# Reading a minibinder interface on a Deinococcus LprI-like protein

The target is a Deinococcus protein containing a lysozyme inhibitor LprI-like N-terminal domain, and the sequence here may cover only one domain of it.

Target sequence: MKGYCSGLLLLALLALSPLQSRAQAQTSCNYPVGTFDQVYCVNKVTLQADTEMNTAYQKLLRKLPVSAQQTLRQTQRAWMAKRDNDCVDGYTVYVNCTHDMTVSRLNFLNDRLRECNAAGCQPSKLR

The site is mostly helical. It runs from target Phe36 and Tyr40, past Asn43, Lys44 and Leu47, to Asp50 and Thr51. It also takes in Arg83, Asp84, Thr98 and a loop bearing Val88, Tyr91 and Val93. The binder is a 65-residue miniprotein.

Starting binder: MAKYKVEIDITDKSPMEALRLQMDIIDDVNVSGMPSMRPGGSGLKVFVINADDEEDKEKVLEYAQ

Backbone model:
Amino acid sequence: MKGYCSGLLLLALLALSPLQSRAQAQTSCNYPVGTFDQVYCVNKVTLQADTEMNTAYQKLLRKLPVSAQQTLRQTQRAWMAKRDNDCVDGYTVYVNCTHDMTVSRLNFLNDRLRECNAAGCQPSKLR
Amino acid sequence: MAKYKVEIDITDKSPMEALRLQMDIIDDVNVSGMPSMRPGGSGLKVFVINADDEEDKEKVLEYAQ
Repeated sequence: MKGYCSGLLLLALLALSPLQSRAQAQTSCNYPVGTFDQVYCVNKVTLQADTEMNTAYQKLLRKLPVSAQQTLRQTQRAWMAKRDNDCVDGYTVYVNCTHDMTVSRLNFLNDRLRECNAAGCQPSKLR
Repeated sequence: MAKYKVEIDITDKSPMEALRLQMDIIDDVNVSGMPSMRPGGSGLKVFVINADDEEDKEKVLEYAQ
């Protein structure tokens, strides 16, 4: 006679809420509102590109012969200094400049890694 | 509600390290506005973070090491 909904269904609803909150936070960058959100989203995309570049660098470093590893370390260090010089003005970081340079370098490193995984590394191209 | 202005020394951090620190703080701490880089005097570079309460202030200080 008494159709009582189980309390177990209420527990399942509580388990879903945290996942939706995280998805909503990620979705805010699809429709940024105001200057804070715009800066936040560009910064996160730039940091993701930098992380991907550093990952590609480490993968390539492990594939290169030892003499070429030193060349990669030196040219990567010089490239990072150039990024800082080109995209930073005093206390201002031009994040789109930083992002575009970082993606270009990521593509370069991935091309070199693809060569190592195929017919062989091309150390002369690290320069 | 009291606000705390916290300064973190970032003089020796690269621009990307400073940017990553900024985003880590925003993701973990309730701050008022975007943390900004400013001169700290005597050639220092600092982040200025406006934390909402003492708990958030203490969290920011932990990122300063």

All structures and binding effects here come from computer modelling rather than measurement. Each step mutates the incumbent, the best binder so far, and is judged against it.

## Step 1: p.Arg20Asn

Binder Arg20, on the first helix, rests against target Leu47 and forms a salt bridge with Asp50. What happens with asparagine there?

Prediction: The mutation is expected to hurt greatly, and the incumbent stays. The variant cannot be placed on the target with confidence. A short, neutral amide probably cannot replace arginine's reach and charge.

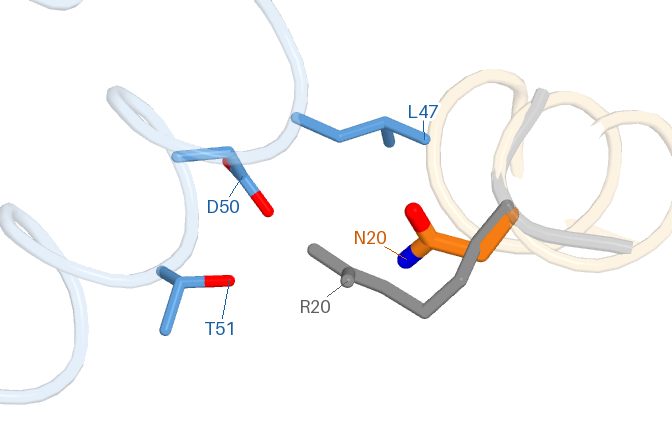
Binder p.Arg20Asn is laid onto the earlier pose, with the old side chain gray, the new one orange, and target Leu47, Asp50 and Thr51 blue. Here and below, any dashes link polar atoms that lie close in one sampled model; only those that persist from model to model count as bonds in the text.

## Step 2: p.Ile26Val

On the same helix, binder Ile26 lies against target Phe36 and Tyr40. How does valine, one carbon smaller, fare?

Prediction: Valine is expected to help, and this variant becomes the incumbent. It touches both rings too, so it may simply fit beside them more comfortably.

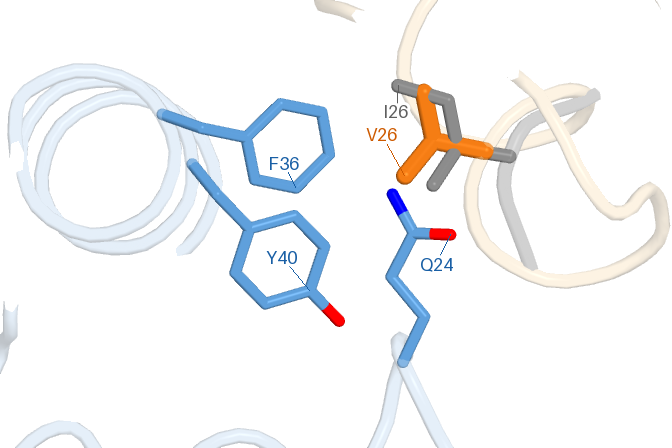
Binder p.Ile26Val is shown with target Phe36 and Tyr40.

## Step 3: p.Leu19Tyr

The binder's helical Leu19 nestles against target Asn43 and Leu47. What does a tyrosine ring do here?

Prediction: It is expected to hurt badly, so leucine stays. Tyrosine meets target Leu47, Val93 and Thr98 but leaves Asn43, suggesting that the ring is too bulky for leucine's place.

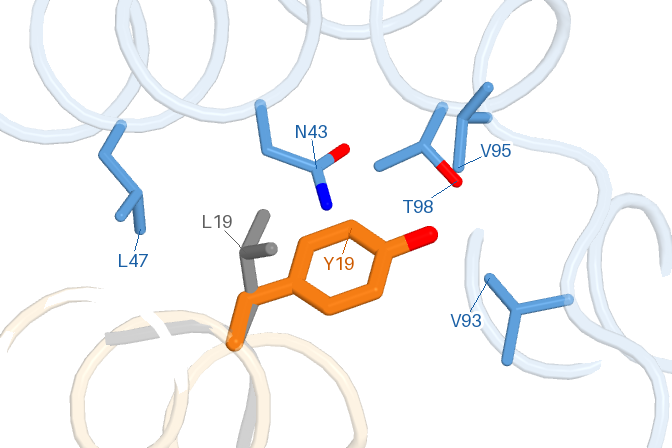
Binder p.Leu19Tyr appears among target Asn43, Leu47, Val93 and Thr98, with the old binder laid onto the new pose.

## Step 4: p.Gly33Ser

Gly33, in a binder loop, only grazes target Phe36. Does serine make a difference?

Prediction: Little change is expected, and glycine remains. Serine also just brushes that ring. Binder Leu19 gains contact with target Thr46, and binder Val31 with target Phe36, without evident benefit.

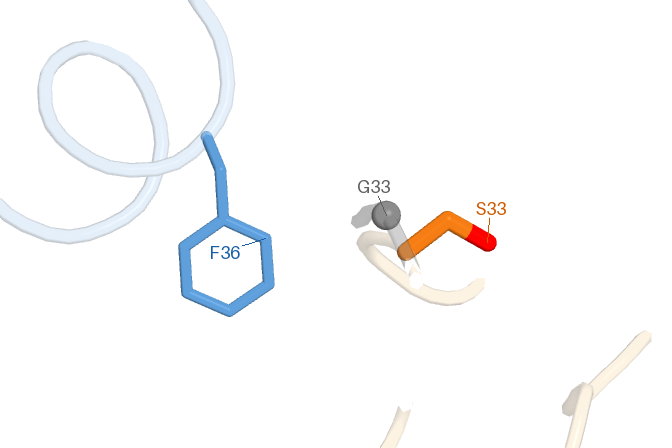
Binder p.Gly33Ser is shown beside target Phe36.

## Step 5: p.Leu44Lys

Binder Leu44, on the third strand, makes glancing contact with target Tyr91. What if it becomes a charged lysine?

Prediction: This mutation is expected to help and is carried forward. Lysine stays just as peripheral, while binder Leu19 picks up target Thr46. A charged side chain may suit a position facing water, though the contacts do not settle the reason.

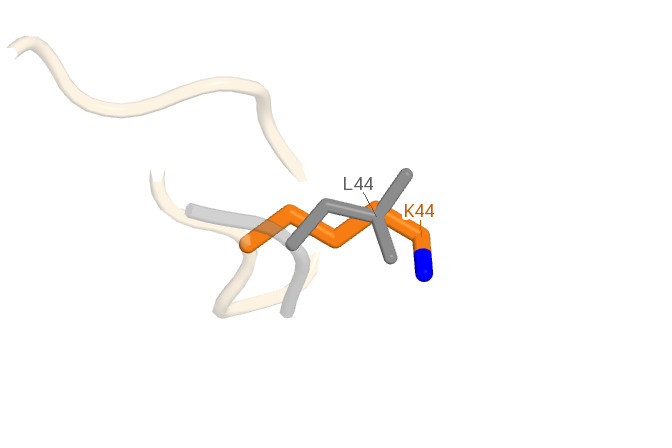
Binder p.Leu44Lys is shown with no target residue near enough to draw.

## Step 6: p.Arg20Met

In the incumbent, Arg20 touches target Leu47, pairs with Asp50 and hydrogen-bonds to Thr51. Can a long, uncharged methionine stand in?

Prediction: Methionine is expected to hurt severely and is dropped. No reliable bound arrangement emerges. Together with asparagine, it suggests that this position needs arginine's charged, hydrogen-bonding tip.

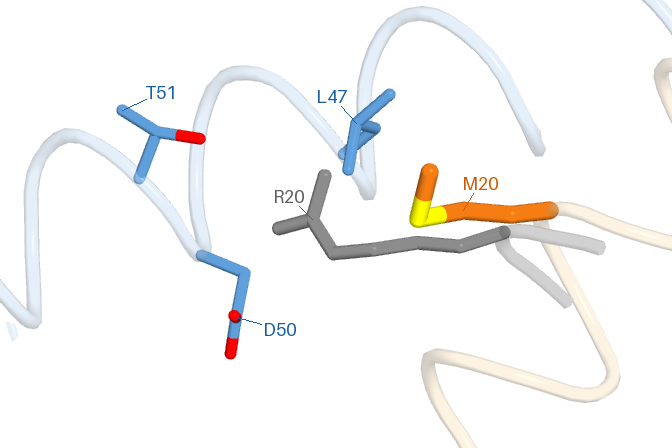
Binder p.Arg20Met is shown with target Leu47, Asp50 and Thr51.

## Step 7: p.Met37Phe

Binder Met37, on the second strand, leans on target Tyr91. How does phenylalanine compare?

Prediction: The swap is expected to hurt, leaving the incumbent in place. The ring only skims target Tyr91 and Val93, and binder Leu19 loses target Thr46. Flexible methionine perhaps adapts better to this loop.

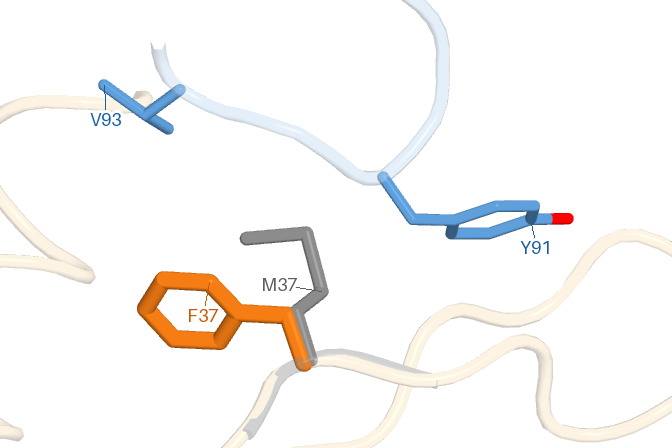
Binder p.Met37Phe appears near target Tyr91 and Val93, with the old binder laid onto the new pose.

## Step 8: p.Ala51Leu

Ala51, on the binder's third strand, has no lasting contact with the target. What follows from a larger leucine?

Prediction: Leucine is expected to help, and it joins the incumbent. It makes no steady contact either, but binder Val31 now meets target Phe36. The effect is presumably indirect, perhaps through the binder's own packing.

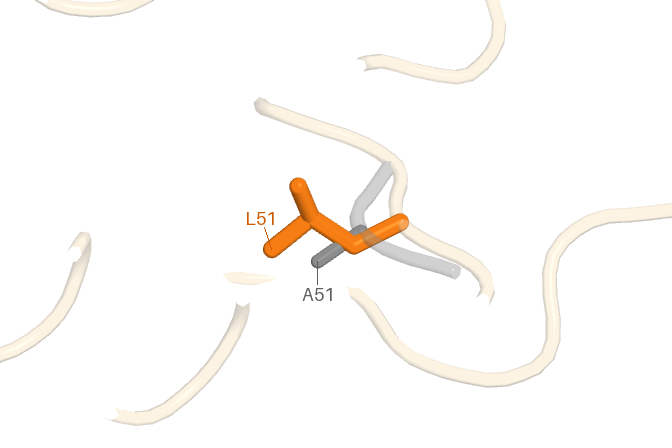
Binder p.Ala51Leu appears with the old binder laid onto the new pose and no target residue in range.

## Step 9: p.Pro39Lys

Binder Pro39, on the second strand, sits against target Tyr91. What does lysine change?

Prediction: The result is expected to be about the same, so proline is retained. Lysine also lies against that tyrosine, and its hydrocarbon stem may offer a comparable surface.

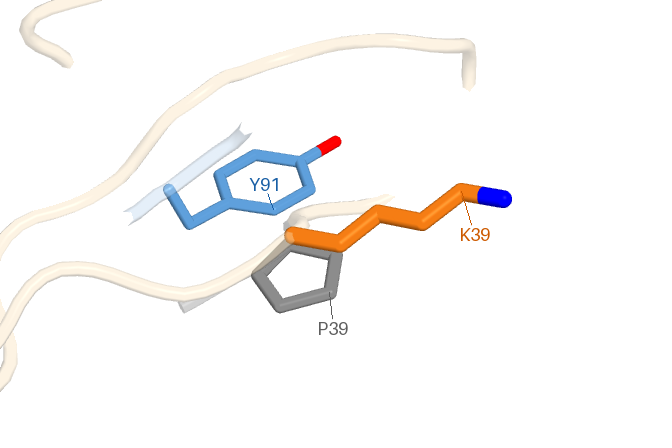
Binder p.Pro39Lys is shown beside target Tyr91.

## Step 10: p.Leu19Phe

Binder Leu19 now contacts target Asn43, Thr46 and Leu47. How does phenylalanine, a ring without tyrosine's hydroxyl, perform?

Prediction: It is expected to hurt greatly and is set aside. The ring touches target Thr46, Val93 and Val95, abandoning Asn43 and Leu47. Both aromatics fare poorly, which points to size and shape as the likely problem.

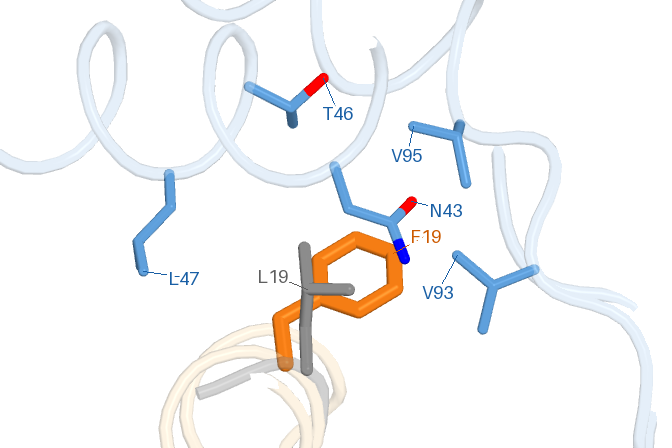
Binder p.Leu19Phe is shown among target Asn43, Thr46, Leu47, Val93 and Val95.

## Step 11: p.Val26Leu

Binder Val26 currently rests on target Tyr40. What comes of lengthening it to leucine?

Prediction: Valine stays, because leucine is expected to hurt. Leucine reaches target Phe36 as well as Tyr40, but binder Arg20 loses its salt bridge to target Asp50. Since isoleucine also trails valine, extra bulk may nudge the helix out of position.

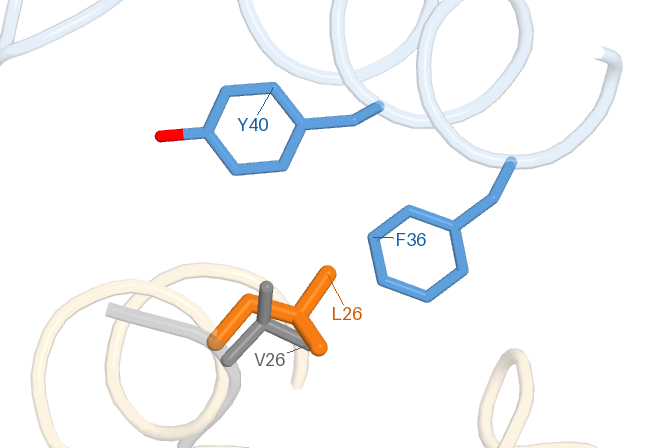
Binder p.Val26Leu is shown with target Phe36 and Tyr40.

## Step 12: p.Phe47Leu

Binder Phe47, on the third strand, has no consistent target partner. Does replacing it with leucine matter?

Prediction: The mutation is expected to help and is kept. Leucine likewise lacks a steady partner. Binder Met16 gains target Thr98, while binder Leu19 and Met37 lose target Thr46 and Tyr91 respectively, and binder Gln22 loses its hydrogen bond to target Asn43. These shifts do not explain the gain.

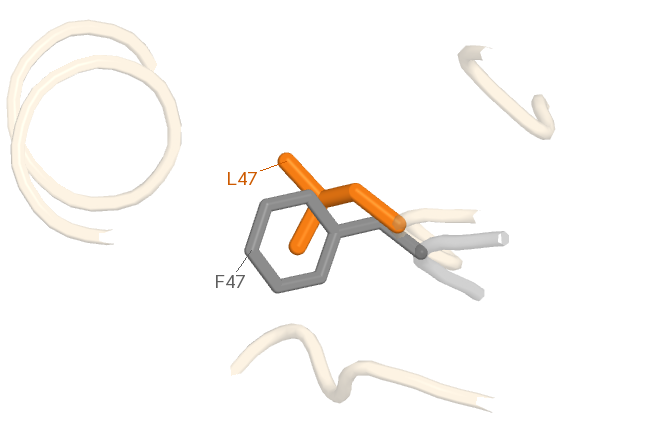
Binder p.Phe47Leu is shown with no target residue close enough to include.

## Step 13: p.Asp27Glu

The binder's helical Asp27 hydrogen-bonds to target Tyr40 and forms a salt bridge with target Lys44. What if glutamate carries the same charge one carbon farther?

Prediction: The longer acid is expected to hurt, so aspartate remains. Glutamate keeps both interactions and adds packing against both partners. The contacts show no cause, though ordering a more flexible chain may carry a cost.

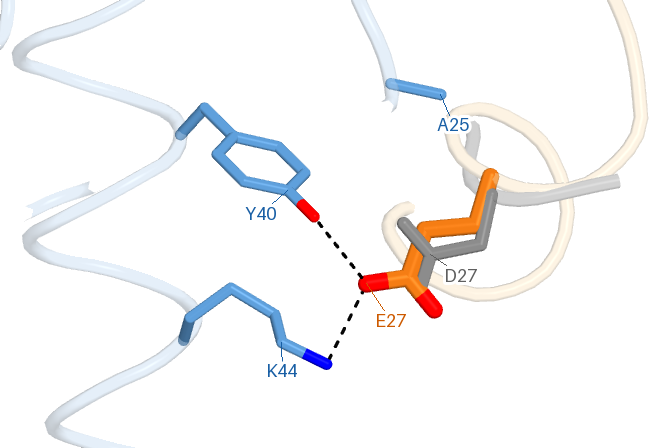
Binder p.Asp27Glu is shown with target Tyr40 and Lys44.

## Step 14: p.Pro15Ala

Binder Pro15, early in the first helix, touches target Asp84 and Val88. How does alanine do?

Prediction: It is expected neither to help nor to hurt appreciably, and the incumbent stands. Alanine makes a backbone hydrogen bond to target Asp84 and touches Val93, while binder Met16 gains target Thr46. The old and new contacts may roughly balance.

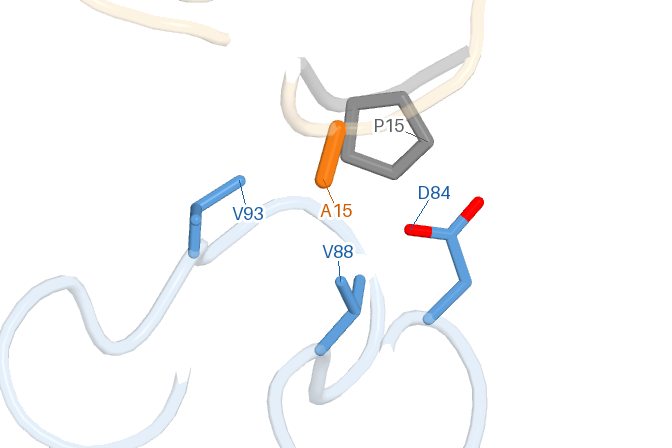
Binder p.Pro15Ala is shown with target Asp84, Val88 and Val93.

## Step 15: p.Met23Ile

Binder Met23 sits mid-helix among target Tyr40, Asn43, Lys44 and Leu47. What does branched isoleucine bring?

Prediction: Isoleucine is expected to hurt and is not adopted. It keeps the same neighbours. Binder Gln22, Val26 and Asp27 gain contacts, but binder Met16 loses target Thr98, hinting that branching changes how the helix sits.

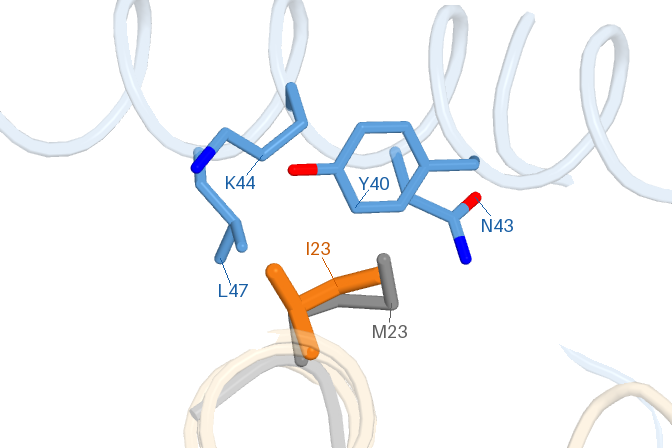
Binder p.Met23Ile is shown among target Tyr40, Asn43, Lys44 and Leu47.

## Step 16: p.Gln22Leu

The binder's helical Gln22 now only brushes target Asn43. What happens with nonpolar leucine?

Prediction: This is expected to hurt a great deal, so glutamine stays. Leucine finds no stable partner, and binder Val31 loses target Phe36. A polar group may be preferred beside target Asn43, though so light a contact hardly explains so large an effect.

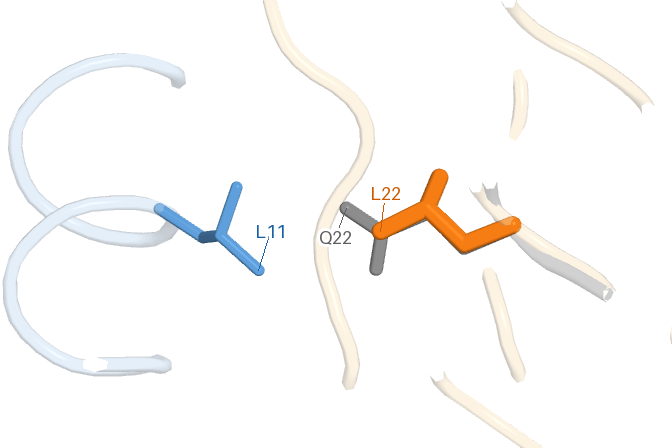
Binder p.Gln22Leu appears with target Leu11, the old binder laid onto the new pose.

## Step 17: p.Met34Ala

From a binder loop, Met34 covers target Phe36, Val39 and Tyr40. What does trimming it to alanine do?

Prediction: The trim is expected to hurt sharply, and methionine is retained. Alanine reaches only target Phe36, which binder Val31 no longer contacts. A methyl group probably leaves too much of this hydrophobic patch uncovered.

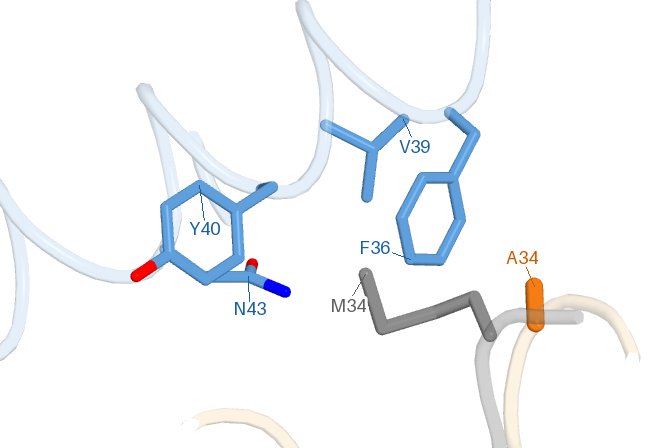
Binder p.Met34Ala is shown with target Phe36, Val39, Tyr40 and Asn43.

## The design with p.Ile26Val/p.Leu44Lys/p.Phe47Leu/p.Ala51Leu

The variant from step 12 ranks highest in the series. It is predicted to bind far better than the start, and its interface is modelled with confidence.

Final binder: MAKYKVEIDITDKSPMEALRLQMDIVDDVNVSGMPSMRPGGSGKKVLVINLDDEEDKEKVLEYAQ

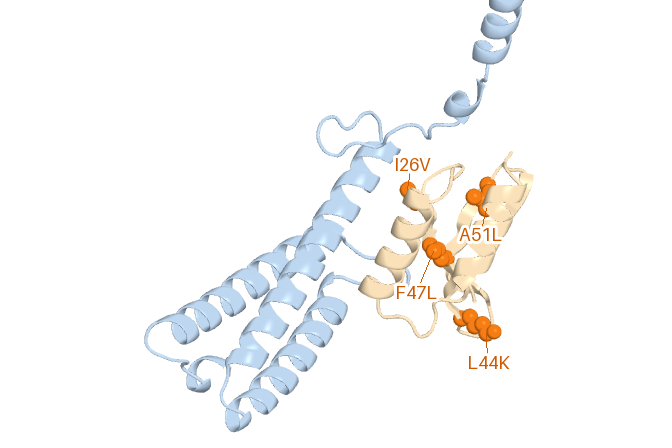
The final complex is shown with the target pale blue, the binder pale orange, and side chains that differ from the start as orange spheres.

## What this target wants

The predictions favor a binder helix with closely fitted nonpolar side chains: Leu19 against target Asn43 and Leu47, unbranched Met23 in the middle, and small Val26 on target Tyr40. Charge pairs flank them, joining binder Arg20 to target Asp50 and binder Asp27 to target Lys44. Polar Gln22 is also favored on the binder, as is a long Met34 over target Phe36, Val39 and Tyr40. Binder Met16 contacts the target too, but is untested.

Binder positions 15, 33 and 39 tolerate the substitutions tried, while the binder's Lys44, Leu47 and Leu51 seem to help indirectly. On the binder, the predictions weigh most heavily against aromatics at 19, uncharged replacements at 20, leucine at 22 and truncation at 34. They also disfavor isoleucine at 23, extra bulk at 26, a longer acid at 27 and phenylalanine at 37.